Scientist: The target is the bacterial ribonuclease VapC: MIVLATNVISEMMRSEPHPAVLAWVAAQPRTTLYTTSINRAEILYGVAALPPGRRRDSFHTVVTAIFSEDFAGRVLPFGDAAAEHYARIVTTRRAAGTPIEGFDALIAATTVAEGFRIATRDVGGFAGCGLEVIDPWHAPAA

The starting design is a 65-residue minibinder: NKYKELFKQNLILLKFFAYAYIESEGKEKTVKEKKKAFLEVYEEYKDKDNEALKALKIAYEIVTQ

Folding the sequences together gives this model.
């Protein structure tokens, strides 16, 4: 099971996704692909920040359907099980002199609590969190 | 068409393409090639009673505007 971070989801939304990322995502069984409510919130924010109009409404319709249908049952909330992991992750990264961003800490804690891996371009952003980090931009071809 | 094979390999890519279509306003050359492949996949699946068709309908409305 693999959590797709925001930069992976955003890459797939580009007119020409990086070929390695496209191939990697296409090769994954759909039911193994997860994300978190924090990642969903980041994507929804990006749409909500657009100028009001039909174009924004079309983006919102597509994004809503991606999360409600393609990720149905696979959008992980930040819950009580992740709270201890959050505290450990933040303090461990701070002690190492590489503090983690707040939203990334919530994503990392949520992912660790499930025992899942994470896919992200920002390998360093999730280093030392107790996660296996996959970089789809540099993953071996399938 | 290589895009047709990708779309059929993982149907999640259909809605991602619909998003990309809106963003590019359908104007980029690669997006036009993907639209052609998308429409071929839609024609193949549109008369079948399967769950993939729900995802295809939203994406179809977007790319045929």
């Amino acid at each position: 099971m693999i959590v797709l971070a925001t930069n992976v989801i955003s890459e797939m939304m580009r007119s020409e996704p990086h070929p390695a990322v496209l191939a990697w995502v296409a090769a994954q069984p759909r039911t193994t692909l997860y994300t978190t409510s924090i990642n969903r919130a980041e994507i929804l924010y990006g749409v909500a920040a657009l100028p009001p109009g039909r174009r924004r409404d079309s983006f919102h319709t597509v994004v809503t359907a991606i999360f409600s249908e393609d990720f149905a049952g696979r959008v992980l909330p930040f819950g009580d099980a992740a709270a201890e992991h959050y505290a450990r992750i933040v303090t461990t990264r701070r002690a190492a002199g590489t503090p983690i961003e707040g939203f990334d800490a919530l994503i990392a804690a949520t992912t660790v609590a499930e025992g899942f891996r994470i896919a992200t371009r920002d390998v360093g952003g999730f280093a030392g969190c107790g996660l296996e980090v996959i970089d789809p931009w540099h993953a071996p071809a399938a | 068409n290589k895009y047709k094979e990708l779309f059929k390999q993982n149907l999640i890519l259909l809605k991602f393409f619909a998003y990309a279509y809106i963003e590019s306003e359908g104007k980029e050359k690669t997006v036009k090639e993907k639209k052609k492949a998308f429409l071929e996949v839609y024609e193949e699946y549109k008369d079948k009673d399967n769950e993939a068709l729900k995802a295809l309908k939203i994406a179809y409305e977007i790319v045929t505007q």

Where do they meet?

Colleague: Mostly on target helices. The binder's second helix lies across a nonpolar surface that includes the target's M12, M13, F59, V62 and I66, bordered by acidic E69 and D70. Its first helix meets the target's L22 and A26, and its third sits by the target's S15 and E16 loop. The structures are modeled, so every binding effect here is a prediction rather than a measurement.

Scientist: The starting design is the current lead. Tell me what L13P+K15F+K34Q does to affinity for the target.

Colleague: Lowers it sharply, by prediction, leaving no reliable pose. Binder L13 rests on target L22 and A26, K15 forms salt bridges to target E69 and D70, and K34 hydrogen-bonds to the target's S15 backbone. Proline could distort the second helix and phenylalanine cannot pair with acids, but the swaps aren't separated.

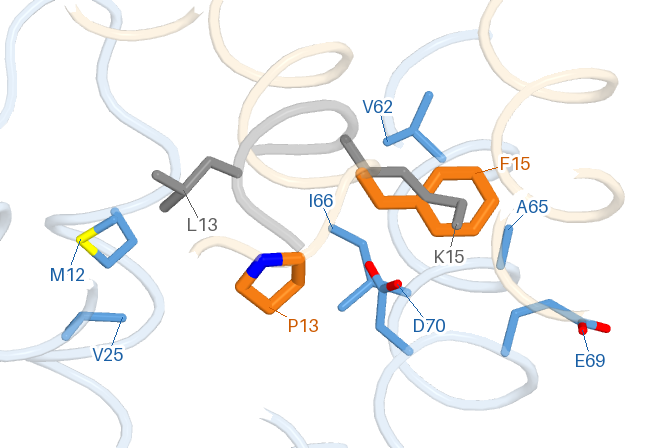
K15F and L13P near target V25, I66, E69 and D70, with old side chains gray, new ones orange and target residues blue. Here and below, any dashes link polar atoms that lie close in one sampled model; a bond that most other predictions lack is treated as absent in the text.

Scientist: Characterise the effect of Q9M+N10Y+I62L on binding.

Colleague: Unfavourable: predicted binding suffers badly, and the placement becomes uncertain. Binder Q9 touches target A26, and I62 touches target V62. Binder N10, in a short loop, hydrogen-bonds to the target backbone at V25 and Q28. Tyrosine probably can't reproduce that close fit, though any of the three could contribute.

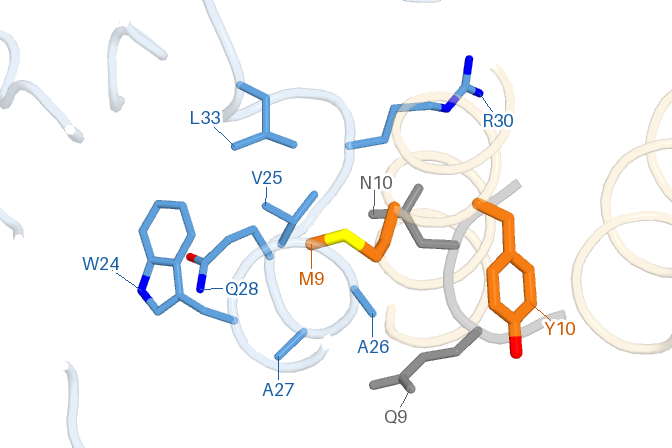
Q9M and N10Y overlaid on the lead's pose, near target V25, A26 and Q28.

Scientist: True or false: with L11T, the binder no longer binds as well as the current lead.

Colleague: True, it is predicted to bind far less well, with no dependable pose. L11 has no lasting target contact, so contacts don't explain this. Threonine, smaller and less suited to helices, may weaken the binder's fold.

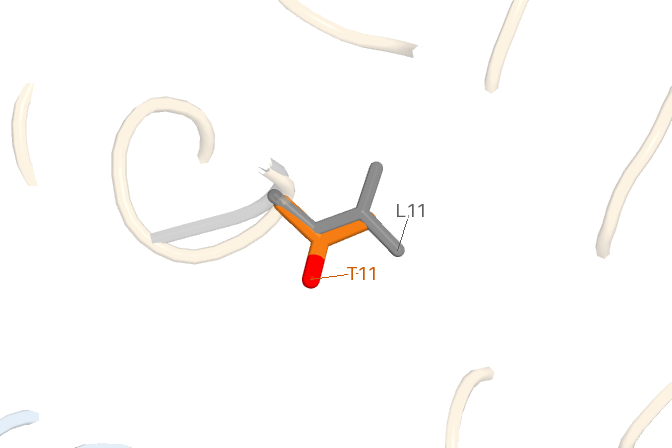
L11T, with no target residue close enough to show.

Scientist: Predict the direction in which Y19W shifts affinity.

Colleague: Downward; affinity likely drops steeply, and no clear binding mode remains. Binder Y19 nestles among target M13, F59, V62 and V63. Tryptophan is also aromatic, but its double ring may be too large for that space.

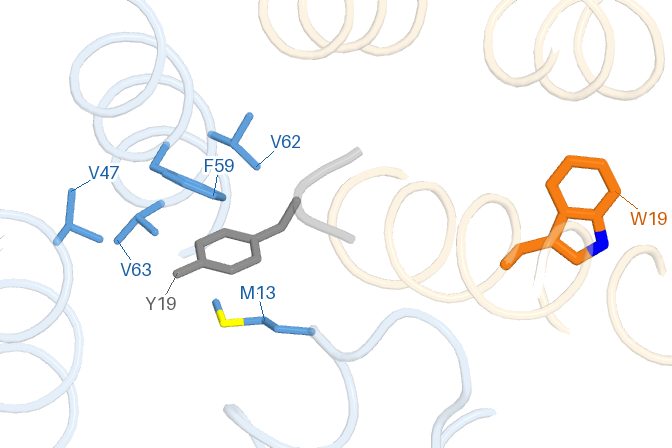
Y19W overlaid on the lead's pose, among target M13, F59, V62 and V63.

Scientist: Does the A55V variant hold on to the target more tightly?

Colleague: Seemingly not; its predicted grip stays similar. Binder A55, in the fourth helix, only grazes target E69, and valine grazes E69 and D70. Extra nonpolar bulk apparently offers little at this acidic edge, and the starting design remains the current lead.

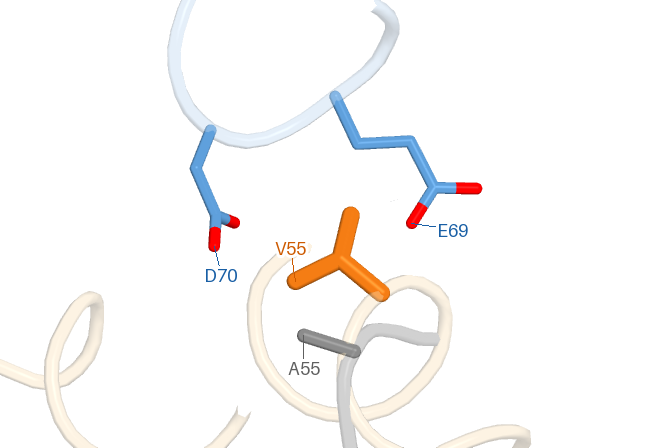
A55V beside target E69 and D70.

Scientist: Tell me what K15E+A55T does to affinity.

Colleague: Lowers it greatly in the model, which finds no convincing pose. Glutamate puts a negative charge where binder K15 pairs with target E69 and D70, so repulsion is a plausible cause. Binder position 55 tolerates valine, which points toward K15E, although threonine there is untested alone.

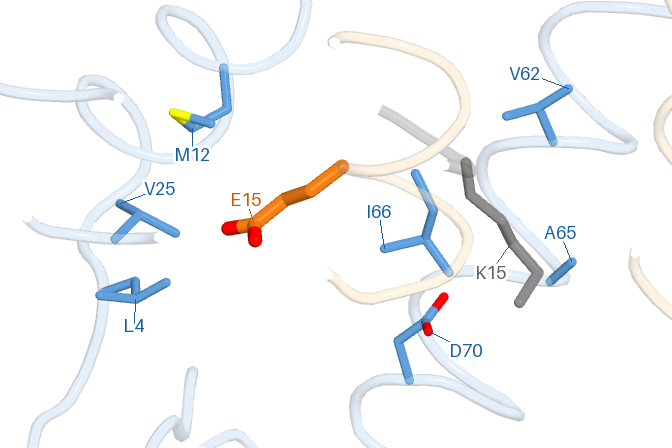
K15E overlaid on the lead's pose, near target A65, I66 and D70.

Scientist: Characterise the effect of N10L+F16Q+I58Y on binding.

Colleague: Unfavourable: computed binding suffers heavily, and the pose is unresolved. Leucine can't make binder N10's side-chain hydrogen bonds. Glutamine puts a polar group where binder F16 sits among target I9, M12, M13 and I66. Tyrosine enlarges binder I58, which just brushes target T61, A65 and E69. Their shares are unknown.

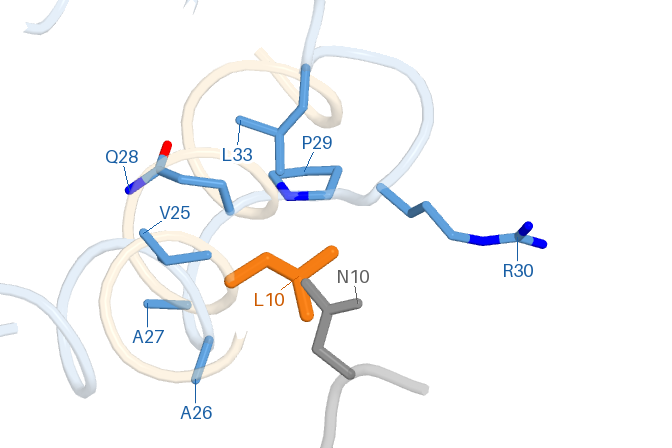
N10L overlaid on the lead's pose, near target V25, A26 and Q28.

Scientist: True or false: with E23Y, the binder no longer binds as well as the current lead.

Colleague: True, predicted binding is much weaker, without a trustworthy pose. Binder E23, late in the second helix, leans on target F59 and hydrogen-bonds through its backbone to target R55. A rigid ring may crowd that close approach.

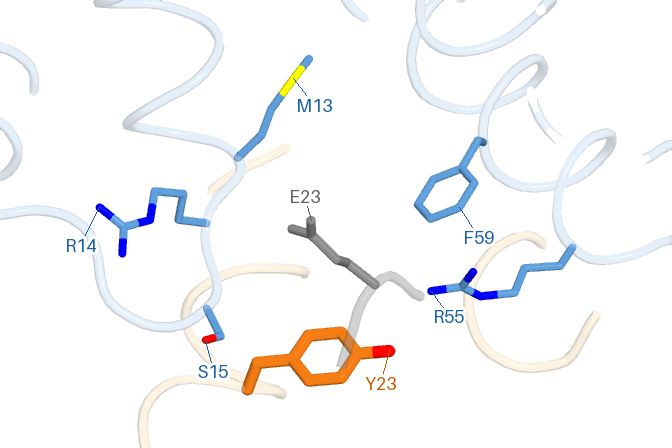
E23Y overlaid on the lead's pose, near target R55 and F59.

Scientist: Predict the direction in which N10D+E28D shifts affinity.

Colleague: Downward; affinity likely falls a long way, and the docking is uncertain. Aspartate resembles binder N10 in shape but can't donate hydrogen bonds to backbone carbonyls. Shortening binder E28, in a loop, might also cost its hydrogen bond to target S15. Either could matter.

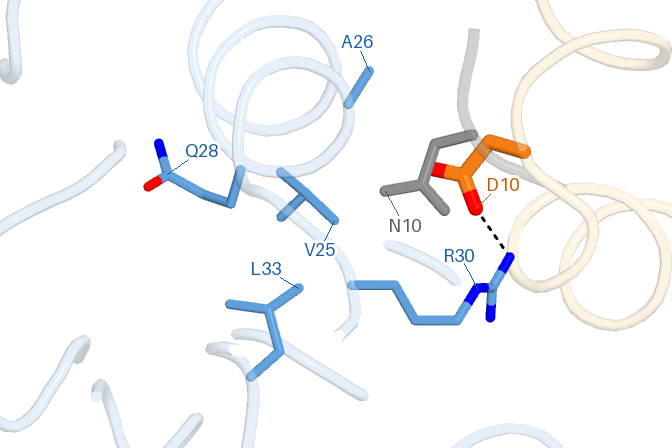
N10D near target V25, A26, Q28 and R30.

Scientist: Does the A20V variant hold on more tightly?

Colleague: Seemingly not; its predicted grip loosens drastically, with no settled pose. Binder A20 lightly touches target M13, R14 and S15. I infer that the second helix passes too close there to fit a branched side chain.

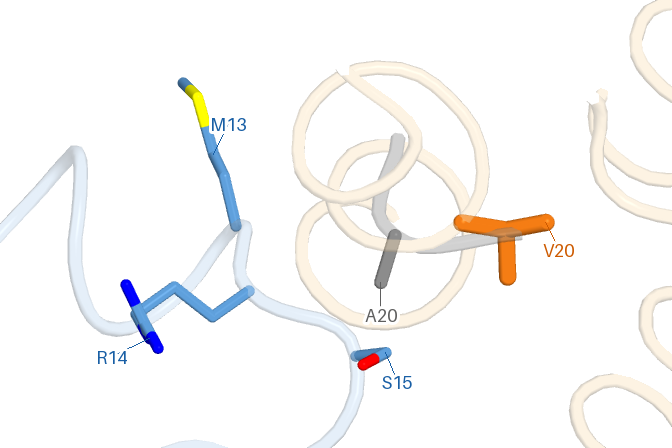
A20V facing target M13, R14 and S15.

Scientist: Tell me what I22K+I58K+Q65E does to affinity.

Colleague: Lowers it a great deal, by prediction, and leaves the placement in doubt. Binder I22 lies against target S58 and F59, where a charge may be unwelcome, especially near target R55. Binder I58 is peripheral and Q65 makes no regular contact, but neither swap is cleared.

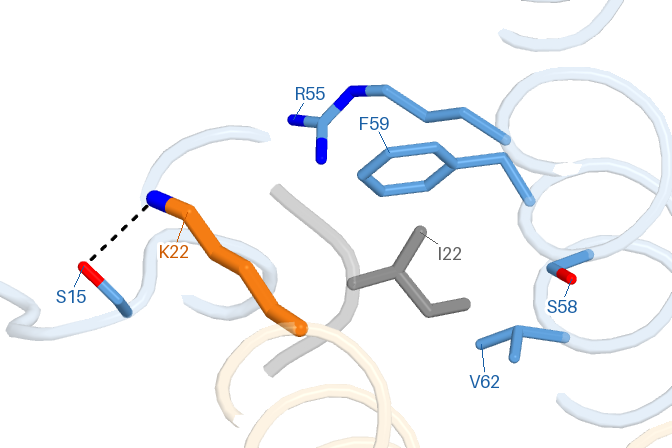
I22K near target R55, S58 and F59.

Scientist: Characterise the effect of A20G+E23A on binding.

Colleague: Favourable: predicted binding improves, and this becomes the current lead. Binder G20 still skims target M13, R14 and S15, while A23 keeps the backbone bond to target R55 and the contact with F59. Binder K29 and T30 gain backbone hydrogen bonds to target E16. Smaller residues may let the helix settle closer, consistent with A20V and E23Y, though neither swap can claim the gain alone.

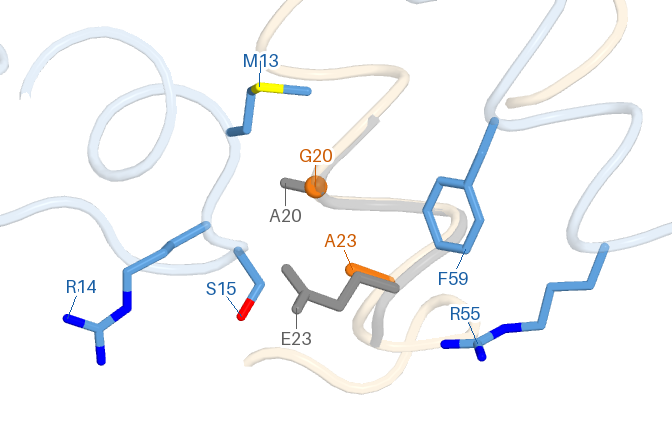
A20G and E23A near target M13, S15, R55 and F59.

Scientist: True or false: with I12N+F16Y+T30H, the binder no longer binds as well as the current lead.

Colleague: True, it is expected to bind far worse, and no credible pose emerges. Binder I12 contacts target D70 and F71, F16 occupies the nonpolar patch around target M12 and I66, and T30 hydrogen-bonds to target E16. Adding polar groups at the first two sites could be costly, but T30H may contribute too.

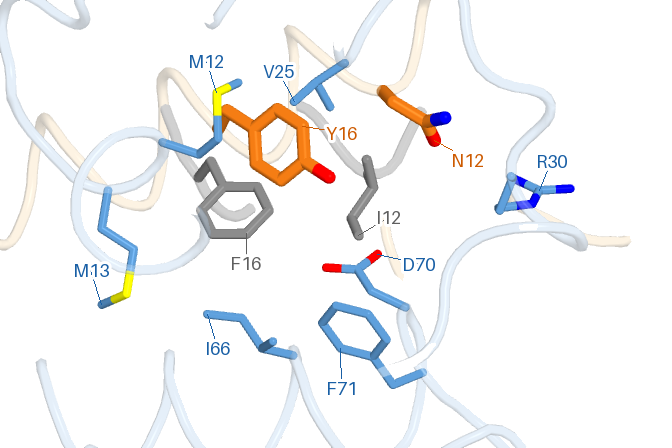
I12N and F16Y near target M12, M13, I66 and F71.

Scientist: Predict the direction in which I12K shifts affinity.

Colleague: Downward; affinity likely drops sharply. Lysine abandons target D70 and F71, instead touching target V25 and hydrogen-bonding to the Q28 backbone. Binder N10 loses its bonds to those same residues, and F16 loses target I9. Despite the nearby acid, this position seems to need a nonpolar side chain.

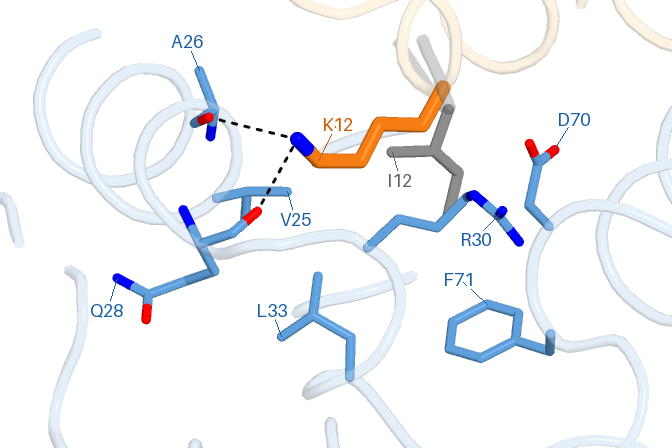
I12K near target V25, Q28, D70 and F71.

Scientist: Does the L14A variant hold on more tightly?

Colleague: Seemingly yes, by a large predicted margin, so it becomes the current lead. Neither leucine nor alanine here steadily touches the target. Yet binder G20 gains a backbone-to-backbone hydrogen bond with target M13, K15 presses against target E69, and A18 meets target V62. Binder K29 and T30 lose their backbone bonds to target E16, and E28 its packing against S15. Perhaps trimming the leucine lets the second helix reseat.

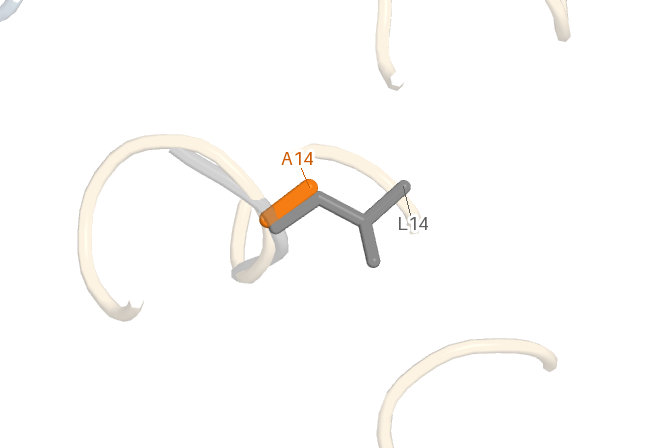
L14A, with no target residue near enough to draw.

Scientist: Tell me what K29P does to affinity.

Colleague: Lowers it severely in the model, and the pose becomes unreliable. Binder K29 now has no persistent target contact, so no lost interaction explains it. Proline may reshape the start of the third helix, beside the target's S15 loop.

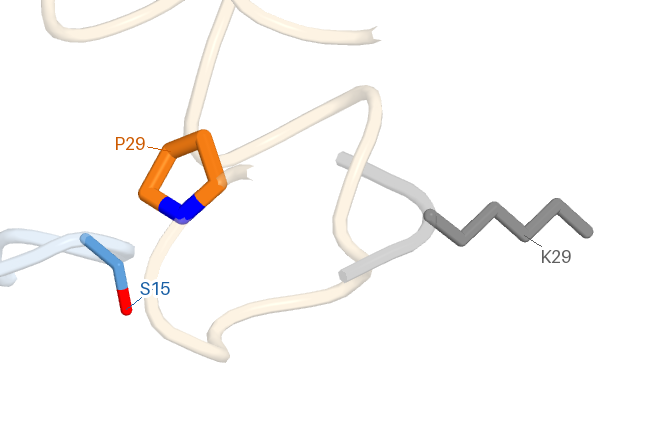
K29P overlaid on the lead's pose, near target S15.

Scientist: Characterise the effect of L13F+T30I on binding.

Colleague: Unfavourable: predicted binding suffers. Phenylalanine keeps target L22 and A26 and adds M12 and V25, but binder N10 loses its bond to target V25 and its contact with A26. Isoleucine still touches target E16, without threonine's hydrogen bond. The extra packing may come at the price of polar contacts, though the swaps aren't separated.

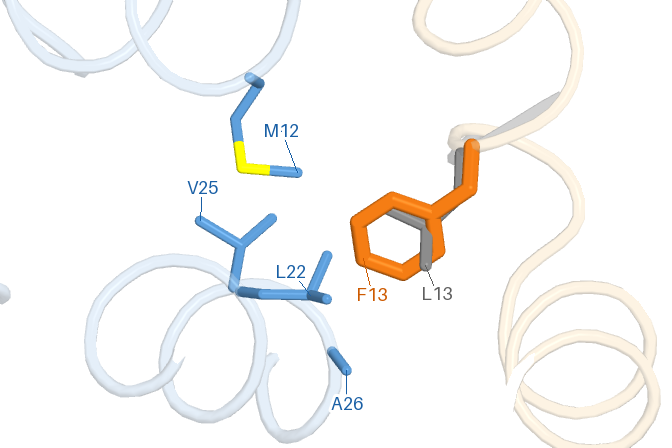
L13F among target M12, L22, V25 and A26.

Scientist: True or false: with K34M+A52K+E61D, the binder no longer binds as well as the current lead.

Colleague: False; it is predicted to bind better now, and takes the lead. Methionine gives up binder K34's hydrogen bond to the target's S15 backbone and just reaches target L22. Binder positions 52 and 61, in the fourth helix, have no steady target contact before or after. Binder L6 gains target A26, while A18 loses target V62. These small shifts don't clearly explain the gain or single out a swap.

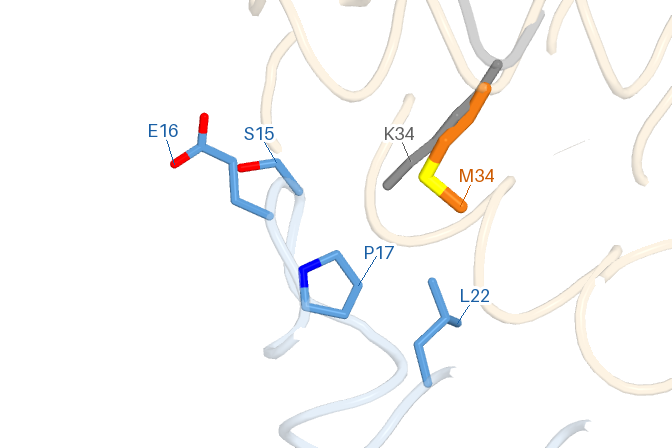
K34M near target S15, E16, P17 and L22.

Scientist: Which design is best overall?

Colleague: That one, carrying L14A+A20G+E23A+K34M+A52K+E61D. Its modeled interface is confident, and its predicted binding is far better than the start's.

Its sequence is: NKYKELFKQNLILAKFFAYGYIASEGKEKTVKEMKKAFLEVYEEYKDKDNEKLKALKIAYDIVTQ

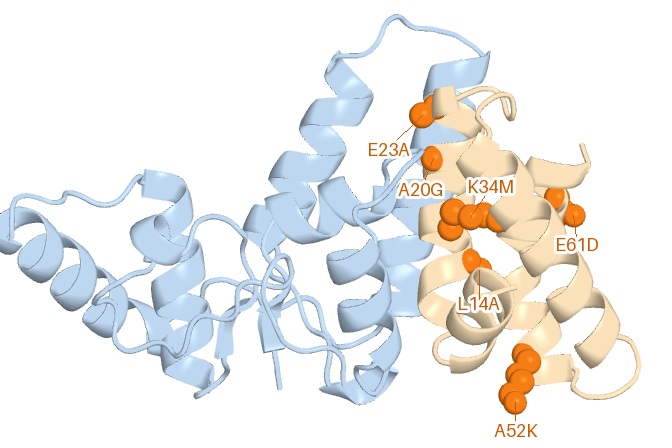
The final complex, with the target pale blue, the binder pale orange and side chains that differ from the start as orange spheres.

Scientist: What does this target want from a binder?

Colleague: The predictions favor a closely seated helix with well-fitted nonpolar and aromatic side chains: binder I12 against target F71, L13 against L22 and A26, F16 against M12, M13 and I66, and Y19 and I22 around F59. At the edges they favor binder K15 opposite target E69 and D70, and N10 bonding to the target backbone. Of these, only I12 and Y19 are tested singly, so the others are less certain.

They also favor small residues at binder positions 20 and 23, where the backbone itself bonds to the target, and alanine at 14, away from direct contact. They argue against bulk at 20 and 23, tryptophan at 19, lysine at 12, threonine at 11, proline at 29 and, probably, losing the positive charge at 15.